Recognizing a lactamase surface with a helical minibinder

This site on a Bacillus atrophaeus lactamase poses a problem of mixed chemistry. Its strands and helices expose many hydrophobic side chains, while the adjoining loops present charged groups and backbone amides. A partner must cover the former without stranding the latter, which lose their hydrogen bonds to water when buried.

Target sequence: MTAKLAKEYGYPSPNPTLDVKPVMKVGNTVIEAFYPGEGHSSDNITVWLPQYNLLFGGCFIKSLDAKDLGNLSDANVEQWDESVKKVIEKYPDVKTVVPGHGNWGDESLIFHTIDLIKQHTHKKS

Starting binder sequence: MDAALKILIQFLQKVWDFMDDGEPDPGKPPSTDDPTRIMKDFKDEVLEDADGSGAPEEDKEEIKEIFKDLQRVVEAIFLLIYAFRRARRQ

A model of the two together, with the target as the first chain:
């Protein structure tokens, strides 16, 4: 998969050394990756599309439908809410937030994710 | 919300469902598909729905143009995600 995409976009073949820029441009669309810190996994990445004020969070951001944090086997629950707050700080203009699963929405998904993290840590007290 | 943005969001989530190894889908077998096939299947699904609803050919051609542009964007997004995650693991 990754090698195939790398060839299509002119990136090196599956070479362990990658010259990765955090920002790409495809046509008129700017794409920005951001590592906010650990959360759902130690390496979760968000993607920002400034033309749409859109944040794609994958499993790092939970939909309003989500009642819990999901699979935590790779998670750092202790740092996840701090990491989410860095996303708010970096992208205060966000209008559209897309989780990995479930209904997308606005910035309320970001705060809902923080609430789910607090609920989880409260239960473990 | 315009049609291109809605299609982009659906693409992002469908490709993420394929690539999300961190949240297993118990009803889905391990996938041998790649993102190109996932995106093609989604495009075909949208065109089939439009055809079933009686959409004129010009609407279906507009849909094809939207998918052409957004497929490249979504592929770049997931390439960037993979590259960043891999670089951090080194």
């Amino acid at each position: 998969m990754t090698a195939k995409l790398a060839k299509e976009y002119g990136y090196p073949s599956p070479n362990p050394t990658l010259d990765v820029k955090p920002v790409m441009k495809v046509g008129n669309t700017v794409i920005e990756a951001f590592y906010p810190g650990e959360g759902h996994s130690s390496d979760n990445i968000t993607v920002w599309l400034p033309q749409y004020n859109l944040l794609f969070g994958g499993c790092f951001i939970k939909s309003l439908d989500a009642k819990d944090l999901g699979n935590l086997s790779d998670a750092n629950v202790e740092q996840w809410d701090e990491s989410v707050k860095k996303v708010i700080e970096k992208y205060p203009d966000v209008k559209t937030v897309v989780p990995g699963h479930g209904n997308w929405g606005d910035e309320s998904l970001i705060f809902h994710t923080i609430d789910l993290i607090k609920q989880h840590t409260h239960k473990k007290s | 919300m315009d049609a291109a943005l809605k299609i982009l969001i659906q693409f992002l989530q469908k490709v993420w469902d394929f690539m999300d190894d961190g949240e297993p889908d118990p009803g889905k077998p391990p996938s041998t598909d790649d993102p190109t096939r996932i995106m093609k299947d989604f495009k075909d699904e949208v065109l089939e729905d439009a055809d079933g609803s009686g959409a004129p050919e010009e609407d279906k051609e507009e849909i094809k143009e939207i998918f052409k542009d957004l497929q490249r964007v979504v592929e770049a997004i997931f390439l960037l995600i993979y590259a960043f995650r891999r670089a951090r693991r080194q």

The binder has 90 residues and meets the target mainly through its first and third helices. All structures and binding effects here are computed, and would need confirming by experiment. Each variant is compared with the parent sequence, the best design up to that point, and all mutations are in the binder.

Variant 1. The mutation p.Phe84Met comes out ahead in the prediction and enters the parent sequence. In helix 3, methionine keeps the ring's contacts with target Pro22, Ala33 and Ile45 but gives up Val20 and Lys21. Binder Leu80 now reaches Pro22, and Ile81 reaches Ile45, suggesting that a slimmer, flexible side chain lets its neighbors settle closer.

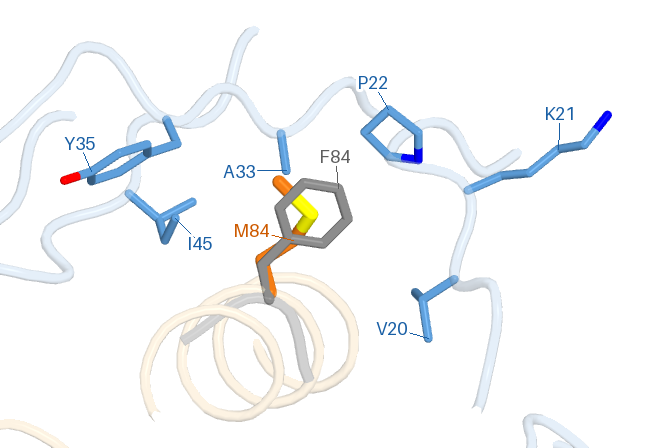
The p.Phe84Met site with target Pro22, Ala33 and Ile45, the old side chain in gray, the new in orange and target residues in blue. Dashes in these pictures mark polar contacts in a single prediction; the description keeps to bonds found in a majority of the models.

Variant 2. With p.Leu12Met, the design is a poorer predicted binder and is set aside. Either residue rests on target Phe56 from helix 1, but the surroundings change: notably, binder Trp16 loses target Cys59 and Gly100, and Leu8 trades Tyr52 for Phe56. Branched leucine may seat this helix better.

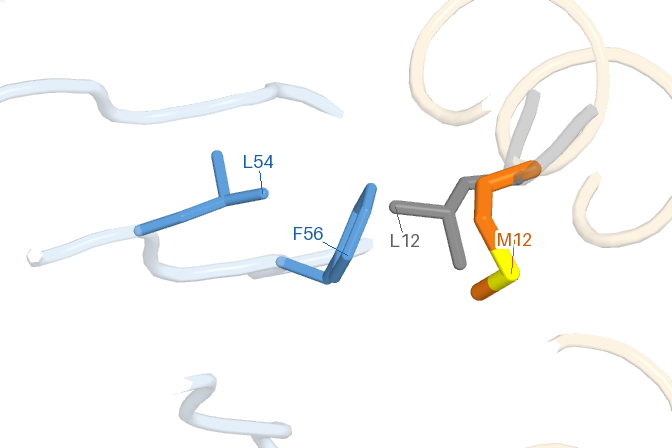
Position 12 in p.Leu12Met, with target Leu54 and Phe56.

Variant 3. The calculation is indifferent to p.Leu79Met, so leucine stays. This helix 3 residue extends its reach from target Tyr9 to Leu5, Ala6 and Tyr11 as well, while binder Leu80 loses Ile31. Touching more surface evidently need not improve predicted binding.

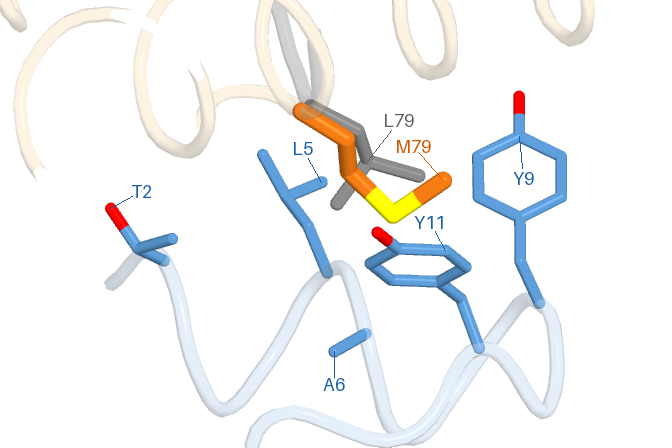
The p.Leu79Met site beside target Leu5, Ala6, Tyr9 and Tyr11.

Variant 4. The pair p.Ala4Glu + p.Trp16Tyr outperforms in silico, and both helix 1 mutations are carried forward. Where alanine had no lasting contact, Glu4 lies against target Tyr52 and hydrogen-bonds to it. Tyr16 preserves tryptophan's packing on target Phe56, Gly58, Cys59 and Gly100, adding a hydrogen bond to the Cys59 backbone. Both supply polar partners, but their contributions cannot be separated.

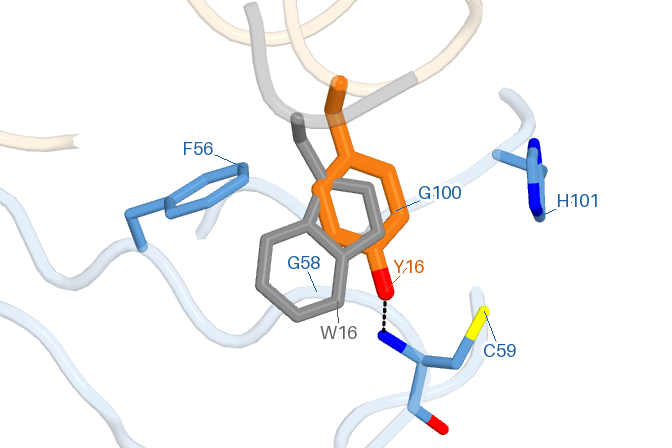
The p.Trp16Tyr site among target Phe56, Gly58, Cys59 and Gly100.

Variant 5. The combination p.Gln13His + p.Glu75Phe is disfavored by the calculation and dropped. In helix 1, Gln13 hydrogen-bonds to the target backbone at Pro99 and Gly102; histidine still touches Val98 but keeps only the Pro99 bond. In helix 3, Phe75 finds target Leu5, Tyr9 and Tyr11, where glutamate had no stable partner. The lost bond may outweigh this packing, though neither mutation is tested alone.

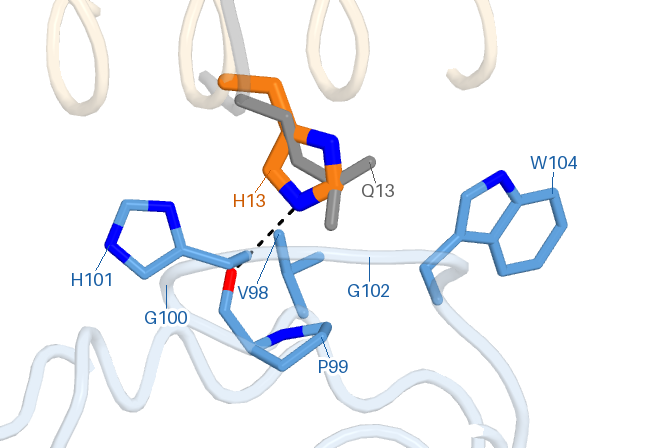
The p.Gln13His site with target Val98, Pro99 and Gly102.

Variant 6. Together, p.Leu5Met + p.Leu79Val are predicted to be tolerated, without displacing the parent sequence. Methionine takes over leucine's contact with target Tyr52 from helix 1, a conservative hydrophobic exchange. The shorter Val79 lets go of target Tyr11 at no apparent net cost.

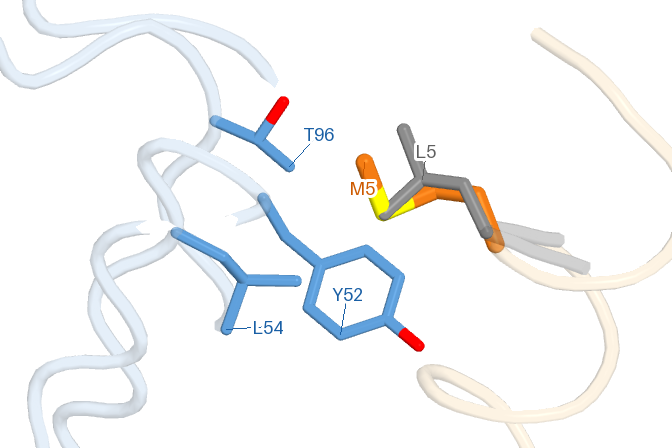
Position 5 in p.Leu5Met, near target Tyr52, Leu54 and Thr96.

Variant 7. The variant p.Leu8Val + p.Leu79Tyr falls far behind in the prediction and is discarded. The binder shifts: position 8 in helix 1 leaves target Leu49 and Tyr52 for Val26 and Thr29, and binder Glu4 abandons Tyr52 for the backbone of Asn28 and Thr29. Tyr79 loses target Tyr11 and finds no steady replacement. A shortened anchor or a poorly accommodated ring could be responsible.

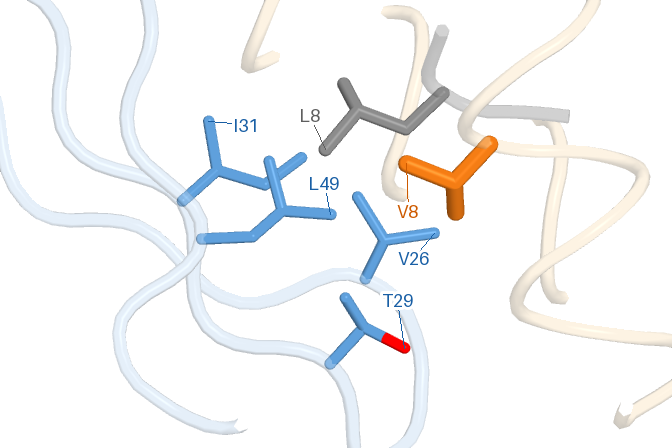
The p.Leu8Val site with target Val26, Thr29 and Leu49, the old binder superposed on the new pose.

Variant 8. Predicted binding is essentially unchanged by p.Ile9Ala, and isoleucine is retained. Alanine still meets target Val98 and Trp104 from helix 1, so a methyl group appears sufficient here.

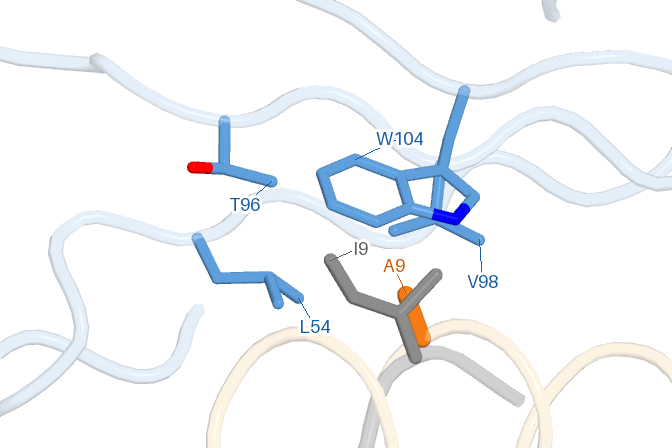
The p.Ile9Ala site facing target Val98 and Trp104.

Variant 9. Introducing p.Asp21Glu makes little difference in silico and leaves the parent sequence as it is. The longer acid loses aspartate's hydrogen bond to target His101. Made from a binder loop and possibly exposed to competing water, that bond seems to contribute little.

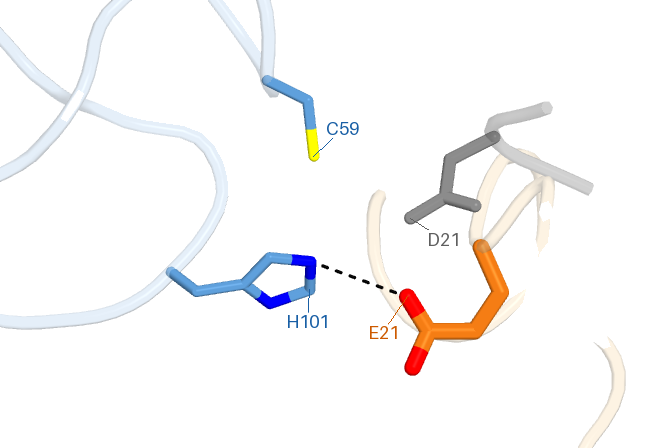
Position 21 in p.Asp21Glu, with target Cys59 and His101.

Variant 10. The mutation p.Val73Tyr is predicted to be severely damaging and is not kept. Tyrosine meets target Val26 and Thr29 from helix 3, just as valine does. Despite some new contacts elsewhere, binder Glu4 loses target Tyr52 and Phe78 loses Phe56. The ring probably takes up too much room, disturbing both helices.

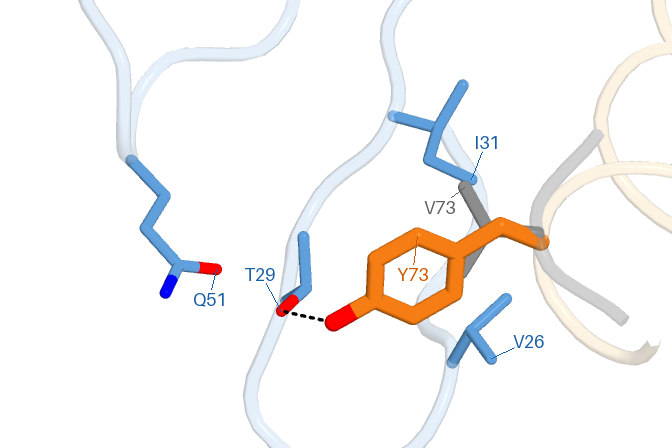
The p.Val73Tyr site against target Val26, Thr29 and Ile31.

Variant 11. The design carrying p.Ile9Phe is a much poorer predicted binder and is abandoned. Phenylalanine adds target Leu54 and Thr96 to Val98 and Trp104, but the binder moves, and its Glu4 and Leu8 both leave Tyr52. Given the tolerance for alanine, this position seems to have an upper size limit.

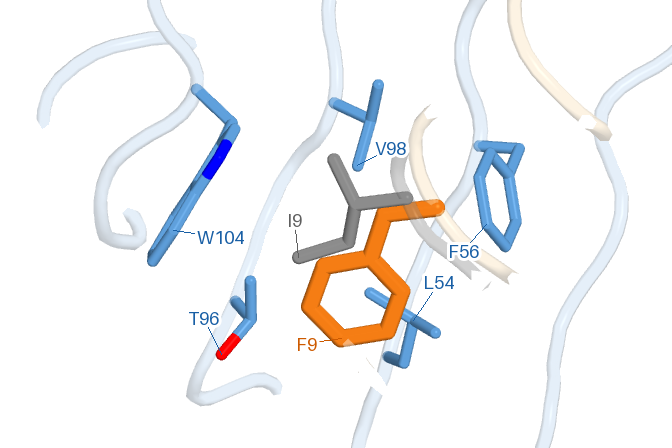
The p.Ile9Phe site among target Leu54, Thr96, Val98 and Trp104.

Variant 12. The pair p.Asp21Ser + p.Val73Phe underperforms badly in silico, and neither is adopted. Ser21 loses the bond to target His101, while Phe73 spreads beyond Val26 and Thr29 onto Ile31 and Leu49. The binder is displaced, separating its Glu4 and Leu8 from target Tyr52. Because the His101 bond was dispensable in variant 9 and a ring at 73 was costly in variant 10, phenylalanine is the likelier cause.

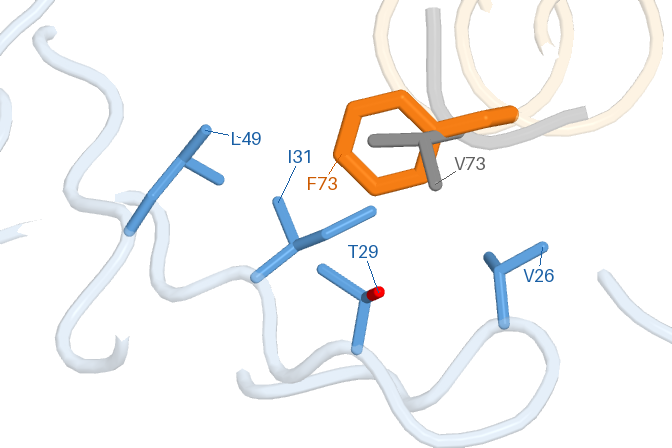
The p.Val73Phe site with target Val26, Thr29, Ile31 and Leu49.

Variant 13. The calculation disfavors p.Arg85Tyr, so arginine remains. Late in helix 3, it forms a salt bridge with target Asp43 and leans on Ile45. Tyrosine touches Asp43 but offers no countercharge and misses Ile45, which plausibly explains the decline.

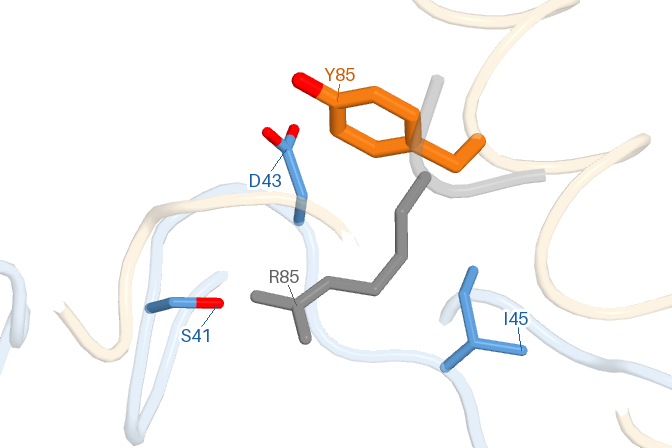
Position 85 in p.Arg85Tyr, with target Asp43 and Ile45.

Variant 14. On its own, p.Leu79Val comes out level in the prediction and is not taken up. Its contact moves from target Tyr11 to Met1. With leucine, methionine and valine faring alike, no particular contact at this position appears essential.

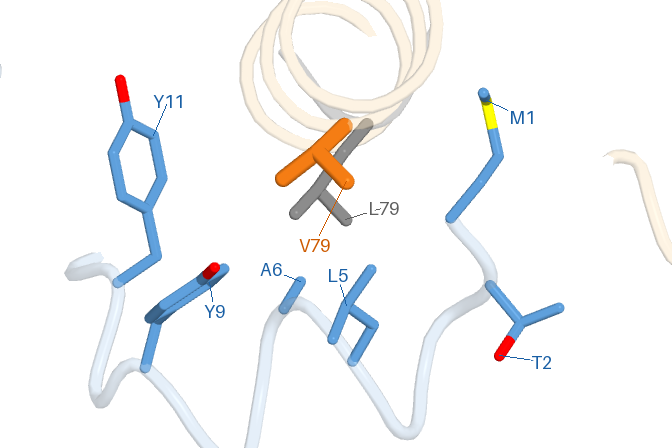
The p.Leu79Val site near target Met1, Tyr9 and Tyr11.

Variant 15. The mutation p.Arg72Pro is predicted to be advantageous and joins the parent sequence. Arginine only grazes target Val26, whereas proline rests against it from helix 3. A compact apolar ring plausibly suits valine better than a long charged chain does. Proline may also stiffen the local backbone, though contacts cannot show this.

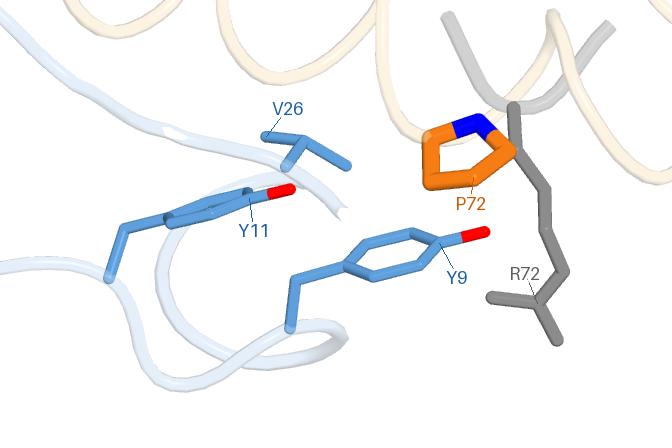
The p.Arg72Pro site with target Tyr9, Tyr11 and Val26.

Variant 16. With p.Glu23Asp + p.Ala87Ile, predicted binding stays about the same, and the parent sequence stands. Shortening loop residue 23 removes its contact with target Gly70 and its hydrogen bond to the Asn71 backbone. In helix 3, Ile87 reaches target Pro16 and Val20, where alanine had no regular partner. The effects may cancel, or both may be small.

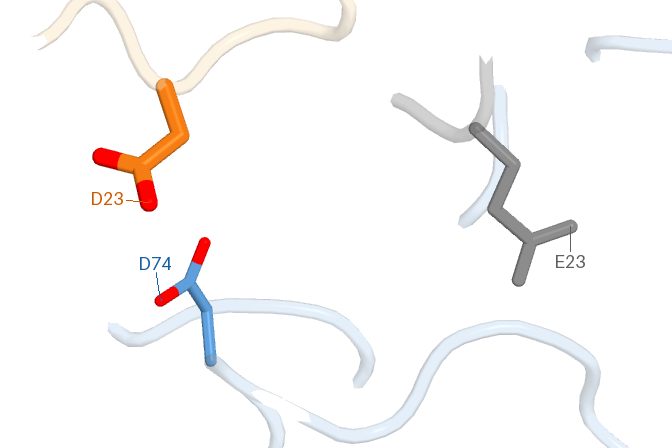
The p.Glu23Asp site with target Asp74, the old binder superposed on the new pose.

Variant 17. The mutation p.Leu80Tyr is strongly disfavored by the calculation and left out. Tyrosine keeps leucine's helix 3 contacts with target Pro22, Met24 and Ala33, adds Ile31, and hydrogen-bonds to the backbone of Pro22 and Val23. Binder Met84, however, loses Pro22. Crowding is possible, but the contacts do not explain so large a decline.

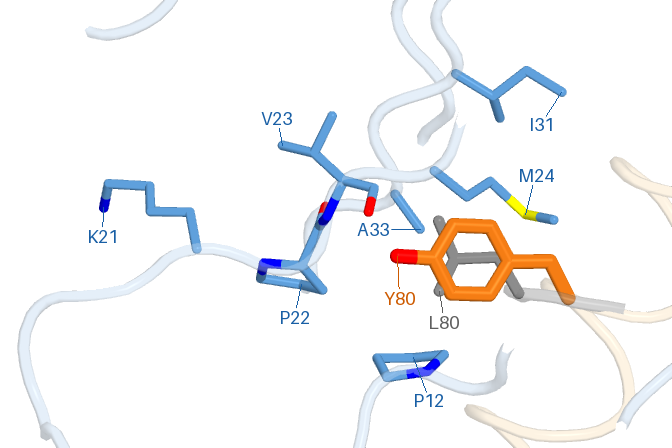
The p.Leu80Tyr site among target Pro22, Val23, Met24, Ile31 and Ala33.

The best design overall is variant 15, which carries p.Ala4Glu + p.Trp16Tyr + p.Arg72Pro + p.Phe84Met. It is a far better predicted binder than the starting design, and its interface is modelled with confidence.

Final binder sequence: MDAELKILIQFLQKVYDFMDDGEPDPGKPPSTDDPTRIMKDFKDEVLEDADGSGAPEEDKEEIKEIFKDLQPVVEAIFLLIYAMRRARRQ

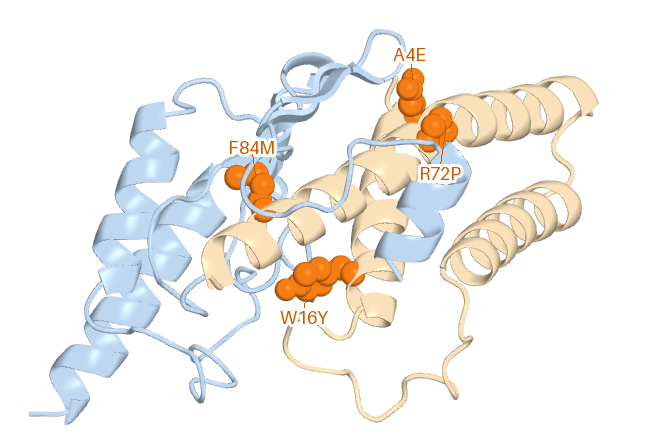
The final complex, with the target pale blue, the binder pale orange and side chains that differ from the start as orange spheres.

For this target, the predictions favor a hydrophobic core of moderate side chains. On binder helix 3, that means proline at 72, valine at 73, leucine at 80 and flexible methionine at 84, covering target Val26, Met24, Pro22 and Ala33. Binder Ile77, Phe78 and Ile81 complete the modelled core but are untested. On helix 1, leucine at 12 suits target Phe56, and position 9 accepts alanine or isoleucine against Val98 and Trp104.

Around the core, the favored design matches polar groups: binder Glu4 with target Tyr52, Tyr16 with the Cys59 backbone, Gln13 with the Pro99 and Gly102 backbone, and Arg85 with Asp43. The evidence for the first three comes from paired mutations, as does the case for keeping Leu8. Binder position 79 tolerates leucine, methionine or valine, and position 21 either acid.

The predictions argue against removing the positive charge at binder position 85, and most strongly against aromatic rings at 9, 73 and 80. Such rings can add local contacts while costing others, and at 9 and 73 they accompany the loss of the hold on target Tyr52.